Engineer: The target is a NERD domain-containing protein from Actinomycetes, possibly just one domain of it: MGVRDRPDGKRSANGKSYDPERLFLPPDDDLAPNRPGETLRARLDASGAGRFGLAVARLLGRRPVEDVWRRALAAEQCVGAALEELTGGGWEVVHSVVLPGDAVIPHLLIGPGGVFGIAALPGRRARVHVGETLVRLSRERQPWPHVRQVRHDSARASLVLSRGCGFLVQVRPVLVFVGAESVEVAPALEDVRVLRDTEVAGLGATAGELHPQRADRVHTVARNRRVWLWA

The starting nanobody, numbered sequentially along its chain, is: QVQLVESGGGLVRPGGSLRLSCAASGSSSRIEDAGWYRQAPGKQRELVARIFGDGLPLYADSVKGRFTISRDNAKNAVYLQMNSLKPEDTAVYYCNANIDEPDFELYWGQGTQVTVSS

A model of the two together, with the target as the first chain:
Amino acid sequence: MGVRDRPDGKRSANGKSYDPERLFLPPDDDLAPNRPGETLRARLDASGAGRFGLAVARLLGRRPVEDVWRRALAAEQCVGAALEELTGGGWEVVHSVVLPGDAVIPHLLIGPGGVFGIAALPGRRARVHVGETLVRLSRERQPWPHVRQVRHDSARASLVLSRGCGFLVQVRPVLVFVGAESVEVAPALEDVRVLRDTEVAGLGATAGELHPQRADRVHTVARNRRVWLWA
Amino acid sequence: QVQLVESGGGLVRPGGSLRLSCAASGSSSRIEDAGWYRQAPGKQRELVARIFGDGLPLYADSVKGRFTISRDNAKNAVYLQMNSLKPEDTAVYYCNANIDEPDFELYWGQGTQVTVSS
Repeated sequence: MGVRDRPDGKRSANGKSYDPERLFLPPDDDLAPNRPGETLRARLDASGAGRFGLAVARLLGRRPVEDVWRRALAAEQCVGAALEELTGGGWEVVHSVVLPGDAVIPHLLIGPGGVFGIAALPGRRARVHVGETLVRLSRERQPWPHVRQVRHDSARASLVLSRGCGFLVQVRPVLVFVGAESVEVAPALEDVRVLRDTEVAGLGATAGELHPQRADRVHTVARNRRVWLWA
Repeated sequence: QVQLVESGGGLVRPGGSLRLSCAASGSSSRIEDAGWYRQAPGKQRELVARIFGDGLPLYADSVKGRFTISRDNAKNAVYLQMNSLKPEDTAVYYCNANIDEPDFELYWGQGTQVTVSS
């Protein structure tokens, strides 16, 4: 059945409210307190793989999925910390924005230079090639769809934030590699910004895209967990 | 396989008009939300206009008053009427659409060139 909840603040068909005009956010609905890597930290805690389980897996020569998550968490924490250095002066960051289908925008940076959807990735001391849709690391056989994913998630975020704000909001996709040996970007890739972790602070020097009132409105909408349920 | 096919681009003088079309082919599923992005050489892709499922249109400030986005649900298509074109509007224009299936699916067109030049 094609029933779709309306973006005009009316209640959904299942009785859950969506109301972007609420005067306050209950604590459980406010994303502003999220720490970098909040979702990945929760996954690690729920998995039950502590230091003992990880040590046993390493003894057996296995690489548990938790090692992958720990590397991803470290990358998100590194980039998140750099982004938090930008707060003030008109910039705000919202970490770990969960979208339907278990997708997550690790960092949403909002300020005078615009709105950025930022995915932090471990570079693993590899030579990284960033193509039009895929990322390849020199020591891995399988490419990763990180370009496609950040492009897609930023487009979803643009939709959600535009609805909630009542003016167009473009979320610009950014990939950040932490600890890569080198990063080579395909010349045809023109819509996704690719940075190394040492370049993240440069986003704070951008301006002229959002007036303070609009940036504040975007931040108010973006921190409301319920706004993202309809992405 | 859903494909978004843009058409209507071309060369036009400043002050002229063009109408872009974006139609979904290869699916019976309807366009739920759609928009137009544009990208000039050496610049980042920018969102120009979007029309939502209820027909609400939103525009970038740079095109407000000059561009009109509309939809035709029977043809499963979205249109961008571009009036009072300026050289700054020169770009490849891409359709982006969310298709109404059990999961939201976002699709991009291949782009259509618009050139505004004397």

Analyst: All structures and binding effects here are computed rather than measured, so they may be mistaken.

Engineer: The first mutant combines S29F in CDR1 with I99L in CDR3. Neither Ser29 nor Ile99 has a steady contact with the target. What happens?

Analyst: Predicted affinity is much lower, and the nanobody cannot be placed reliably. With no direct contact at stake, the cause is unclear, though the loops may change shape. The starting design remains the incumbent.

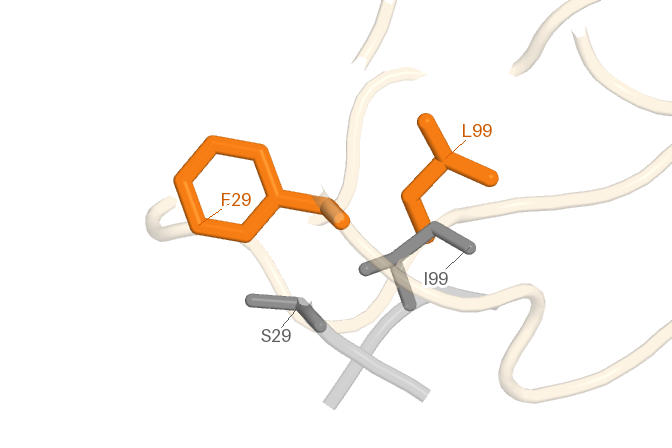
S29F and I99L, with old side chains gray and new ones orange; target residues, blue in these close-ups, are too distant to appear. Dashes in these pictures mark polar contacts in a single prediction; some don't hold up in repeat predictions, and the text doesn't count them.

Engineer: What about N98Y with L106D, both in CDR3? Asn98 grazes the target's Leu159, while Leu106 rests against its His152, Ala155 and Arg156.

Analyst: The predicted effect is strongly negative, with no trustworthy binding mode. Aspartate may be a poor substitute for leucine's greasy surface on that helix, or tyrosine may crowd the interface.

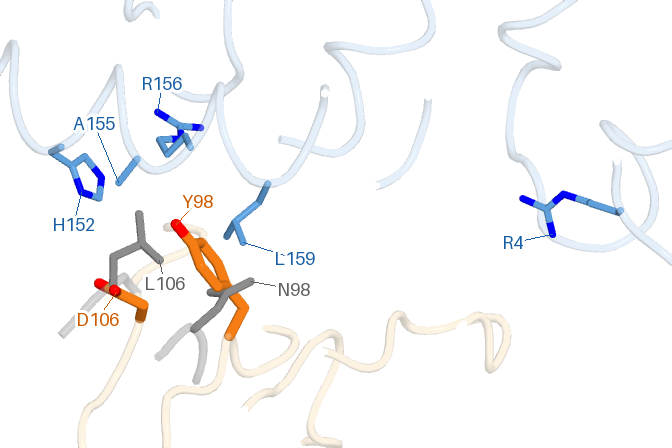
N98Y and L106D with target residues His152, Ala155, Arg156 and Leu159.

Engineer: And D33Y in CDR1 with D54V in CDR2? Asp33 touches the target's Leu159 and forms a salt bridge with its Arg163. Asp54 has no lasting contact.

Analyst: This pair is predicted to be very harmful, leaving the complex uncertain. Removing acidic groups from a binder facing an arginine-bearing helix is a plausible cause.

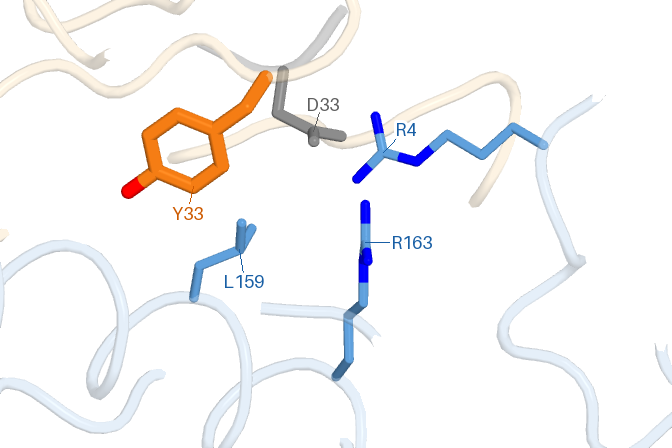
D33Y laid onto the earlier pose, with target residues Arg4, Leu159 and Arg163.

Engineer: Suppose Asp33 changes through D33W instead, alongside F52Q in CDR2. Phe52 lies against the target's Leu159, Ser162 and Arg163.

Analyst: Affinity is predicted to be far lower, and no dependable arrangement emerges. Tryptophan removes the charge and adds bulk, while glutamine gives up a flat hydrophobic ring. Either could be responsible.

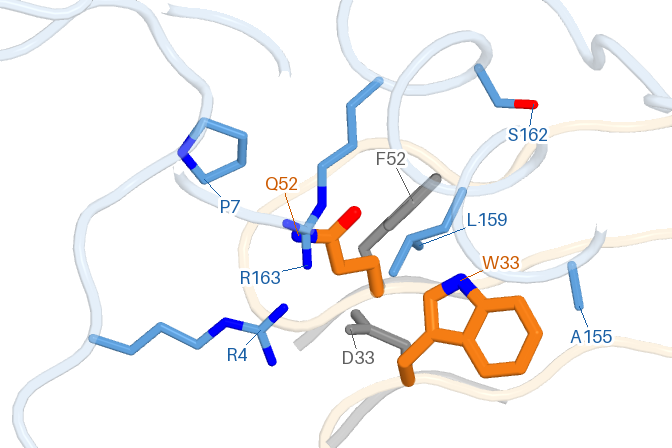
F52Q and D33W laid onto the earlier pose, with target residues including Leu159, Ser162 and Arg163.

Engineer: F52Y keeps that ring. It comes with L58V, also in CDR2, where Leu58 contacts the target's Ser162, Gly166, Phe167 and Leu168.

Analyst: Both changes are conservative, yet together they are predicted to be severely deleterious, with the placement unresolved. The added hydroxyl may lack room, or valine may be too short to reach the target's loop.

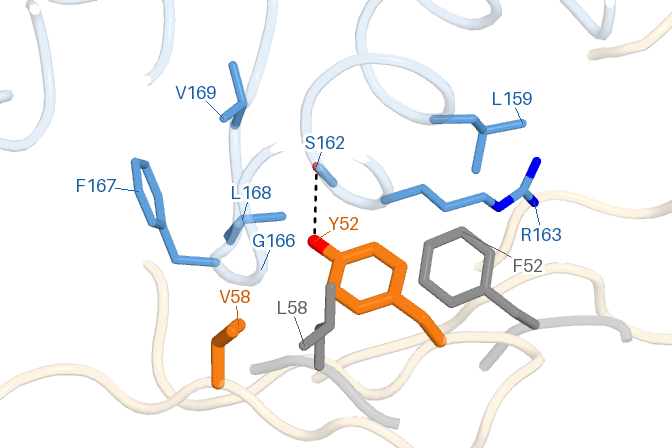
F52Y and L58V with target residues including Leu159, Ser162, Arg163, Phe167 and Leu168.

Engineer: How about E32D in CDR1 with Y59R in CDR2? Glu32 makes no steady contact, and Tyr59 only brushes the target's Leu168.

Analyst: Predicted affinity is higher, so this becomes the incumbent. Neither new residue adds a contact, but the nanobody shifts. Its Asp54 takes over from Asp33 in pairing with the target's Arg163, Phe104 meets target Arg156, and Gly42 gains a backbone hydrogen bond to target Glu190. The binder's Arg45 loses its backbone bond to target Arg172, and Leu47 its packing against target Gln170. The benefit seems indirect.

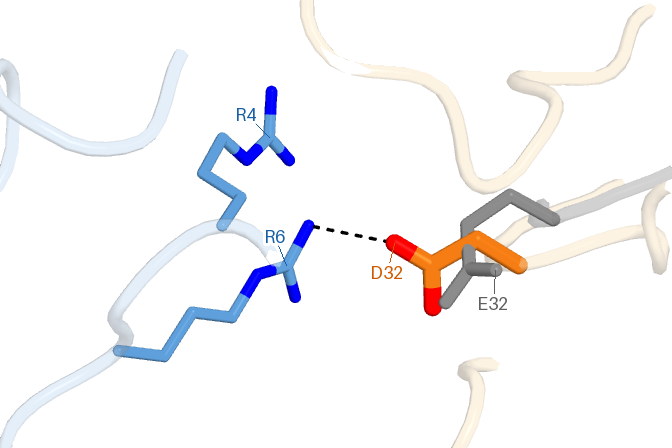
E32D with target residues Arg4 and Arg6.

Engineer: From there, what do D32Y and F52W do? Asp32 has no regular partner, and Phe52 still covers the target's Leu159, Ser162 and Arg163.

Analyst: Their predicted effect is heavily negative, and the binding mode becomes unclear. Every replacement of Phe52 so far has fared badly, suggesting a close fit, although each came with another change.

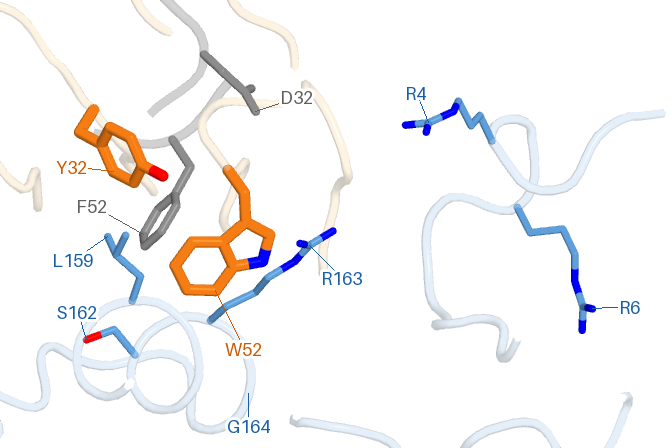
F52W and D32Y with target residues including Arg4, Arg6, Leu159, Ser162 and Arg163.

Engineer: And D32E with R59I? That restores glutamate at the noncontacting position 32 and replaces Arg59, which skims the target's Leu168.

Analyst: The mutant is predicted to be neutral, so the incumbent stays. Glu32 and Ile59 are as peripheral as their predecessors. The binder's Arg45 bonds to target Arg172 and Asp191, while Gly42 lets go of target Glu190. Apparently the earlier gain does not require Asp32 or Arg59 specifically.

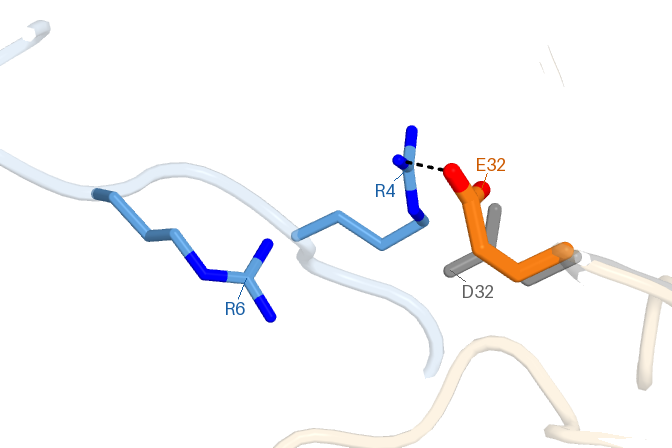
D32E with target residues Arg4 and Arg6.

Engineer: What about L58M alone? Leu58 sits against the target's Ser162 and its loop from Gly166 to Leu168.

Analyst: Predicted affinity is sharply lower, with no credible placement, and here one change is accountable. Methionine is hydrophobic too, so this site probably depends on leucine's particular branched shape.

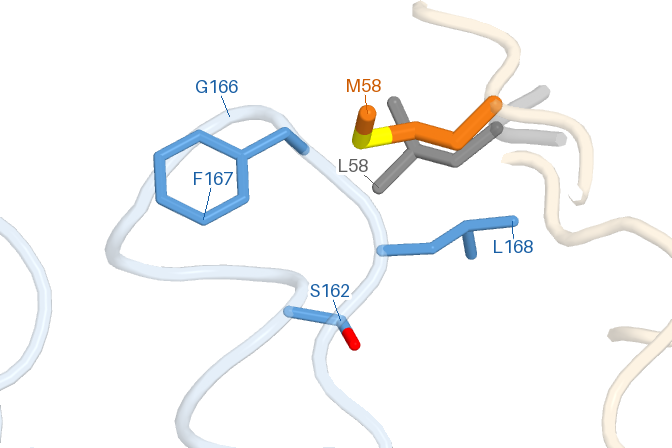
L58M with target residues Ser162, Gly166, Phe167 and Leu168.

Engineer: Next is E105Y in CDR3. Glu105 makes only glancing contact with the target's His152.

Analyst: That is predicted to be beneficial and joins the incumbent. Tyr105 hardly reaches His152 either, but the pose moves. In the framework, Gln44 meets target Arg172, while Arg45 forms a backbone bond to that residue and leans on target Asp191. The binder's Gly42 loses its bond to target Glu190, and Leu106 its packing against His152. The repositioning may matter more than the ring itself.

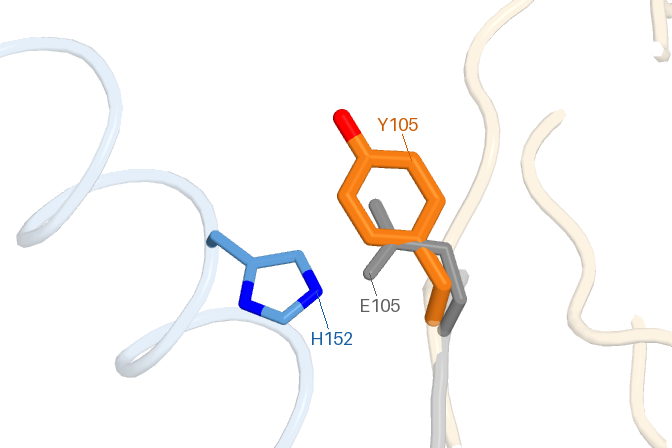
E105Y with target residue His152.

Engineer: What of R50Y in CDR2 with L106I? Arg50 touches the target's Leu159. Leu106 contacts target Ala155 and makes a backbone hydrogen bond to His152.

Analyst: The predicted effect is positive, and both are carried forward. Tyr50 spreads across the target's Ser158, Leu159, Ser162 and Leu168. Ile106 keeps the backbone bond and nestles against target His152, Ala155 and Arg156. An uncharged ring probably suits the leucine-lined patch better than arginine, but both positions gain packing, so neither can take sole credit.

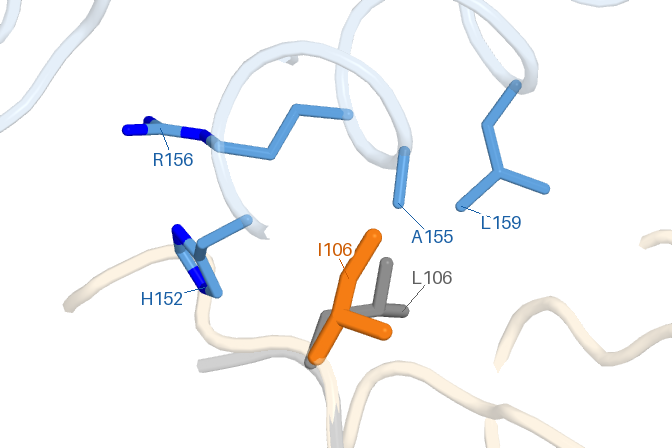
L106I with target residues His152, Ala155, Arg156 and Leu159.

Engineer: Then Y50W with R59Y? Tyr50 spans that patch, and Arg59 is at the fringe of the target's Leu168.

Analyst: Predicted affinity is much lower. Trp50 holds on to only the target's Leu159, while Tyr59 stays marginal. The larger ring probably fits poorly, though restoring Tyr59 could also contribute.

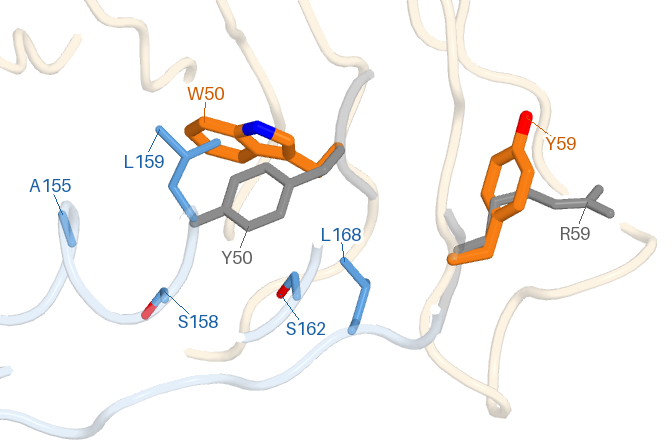
Y50W and R59Y with target residues including Ser158, Leu159, Ser162 and Leu168.

Engineer: What if Y105E puts the glutamate back? In the incumbent, Tyr105 now rests on the target's His152.

Analyst: It is predicted to be harmless but no improvement, so Tyr105 stays. Glu105 only grazes His152, which suggests that the ring's contact adds little in this background.

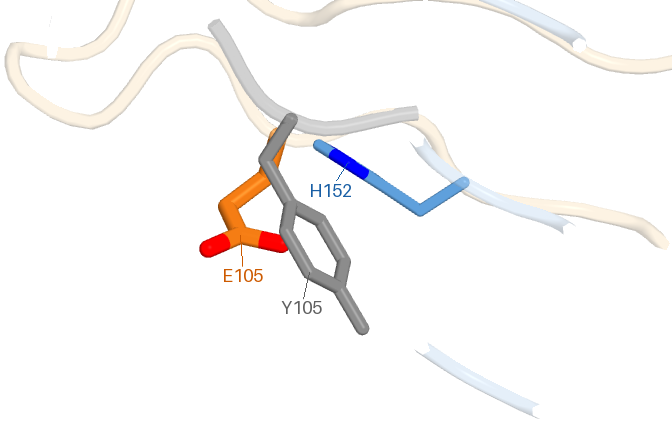
Y105E, with the old binder laid onto the new pose, beside target residue His152.

Engineer: And Y50P with F104M? Tyr50 covers the patch around the target's Leu159, and Phe104 in CDR3 contacts target Arg156 and Ala231.

Analyst: The pair is predicted to be highly deleterious, without a convincing complex. Both aromatic rings are gone, and proline may also distort the strand that carries position 50.

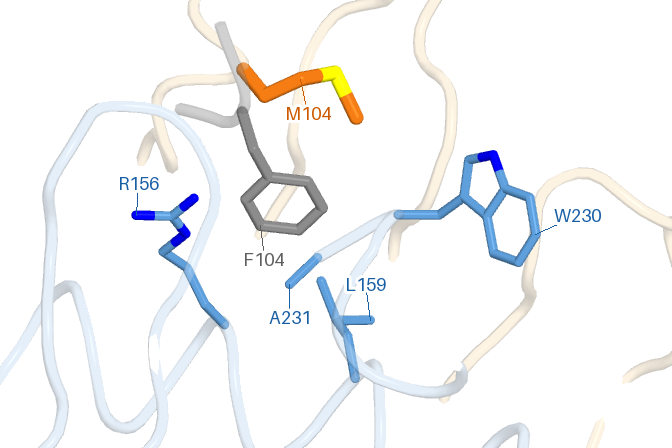
F104M laid onto the earlier pose, with target residues Arg156, Leu159, Trp230 and Ala231.

Engineer: How does Y105R with I106V fare? Tyr105 touches the target's His152, and Ile106 contacts its His152, Ala155 and Arg156.

Analyst: The predicted effect is strongly negative. Arg105 scarcely meets His152, and Val106 keeps the backbone bond but loses target Arg156. Shortening that side chain may be costly, as may adding positive charge near an arginine-bearing helix.

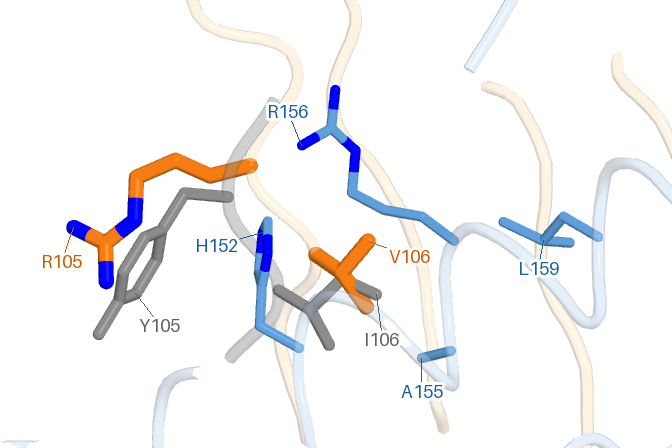
I106V and Y105R with target residues His152, Ala155, Arg156 and Leu159.

Engineer: Which design is best overall?

Analyst: The incumbent with E32D, R50Y, Y59R, E105Y and L106I. Its interface is confidently modelled, and its predicted affinity is far higher than at the start: QVQLVESGGGLVRPGGSLRLSCAASGSSSRIDDAGWYRQAPGKQRELVAYIFGDGLPLRADSVKGRFTISRDNAKNAVYLQMNSLKPEDTAVYYCNANIDEPDFYIYWGQGTQVTVSS

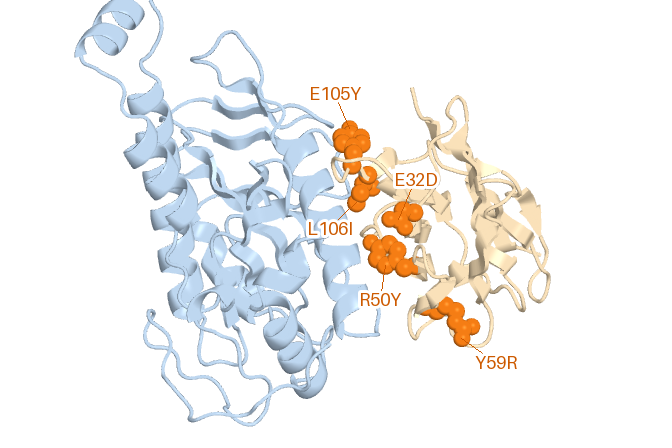
The final complex, target pale blue and binder pale orange, with side chains that differ from the start as orange spheres.

Engineer: So what does this target want from a binder?

Analyst: The predictions favor closely fitted hydrophobic and aromatic side chains along its helix from His152 to Arg163 and the following loop. On the binder, that means Tyr50 and Phe52 around target Leu159 and Ser162, Leu58 against the loop, Phe104 at target Arg156, and Ile106 by target His152 and Ala155. The evidence is most direct for Leu58.

Polar contacts complete the modelled interface. The binder's Asp54 pairs with target Arg163, and Asp61 with target Arg214. Framework residues Gln39, Gln44, Arg45 and Leu47, none of them varied, engage target Gln170, Arg172, Glu190 and Asp191.

Binder positions 32, 59 and 105 tolerate some variation. The predictions argue against replacing Leu58 or Phe52 even with similar residues. With the caution that these changes came in pairs, they also disfavor tryptophan or proline at 50, valine or aspartate at 106, and large aromatics in place of Asp33.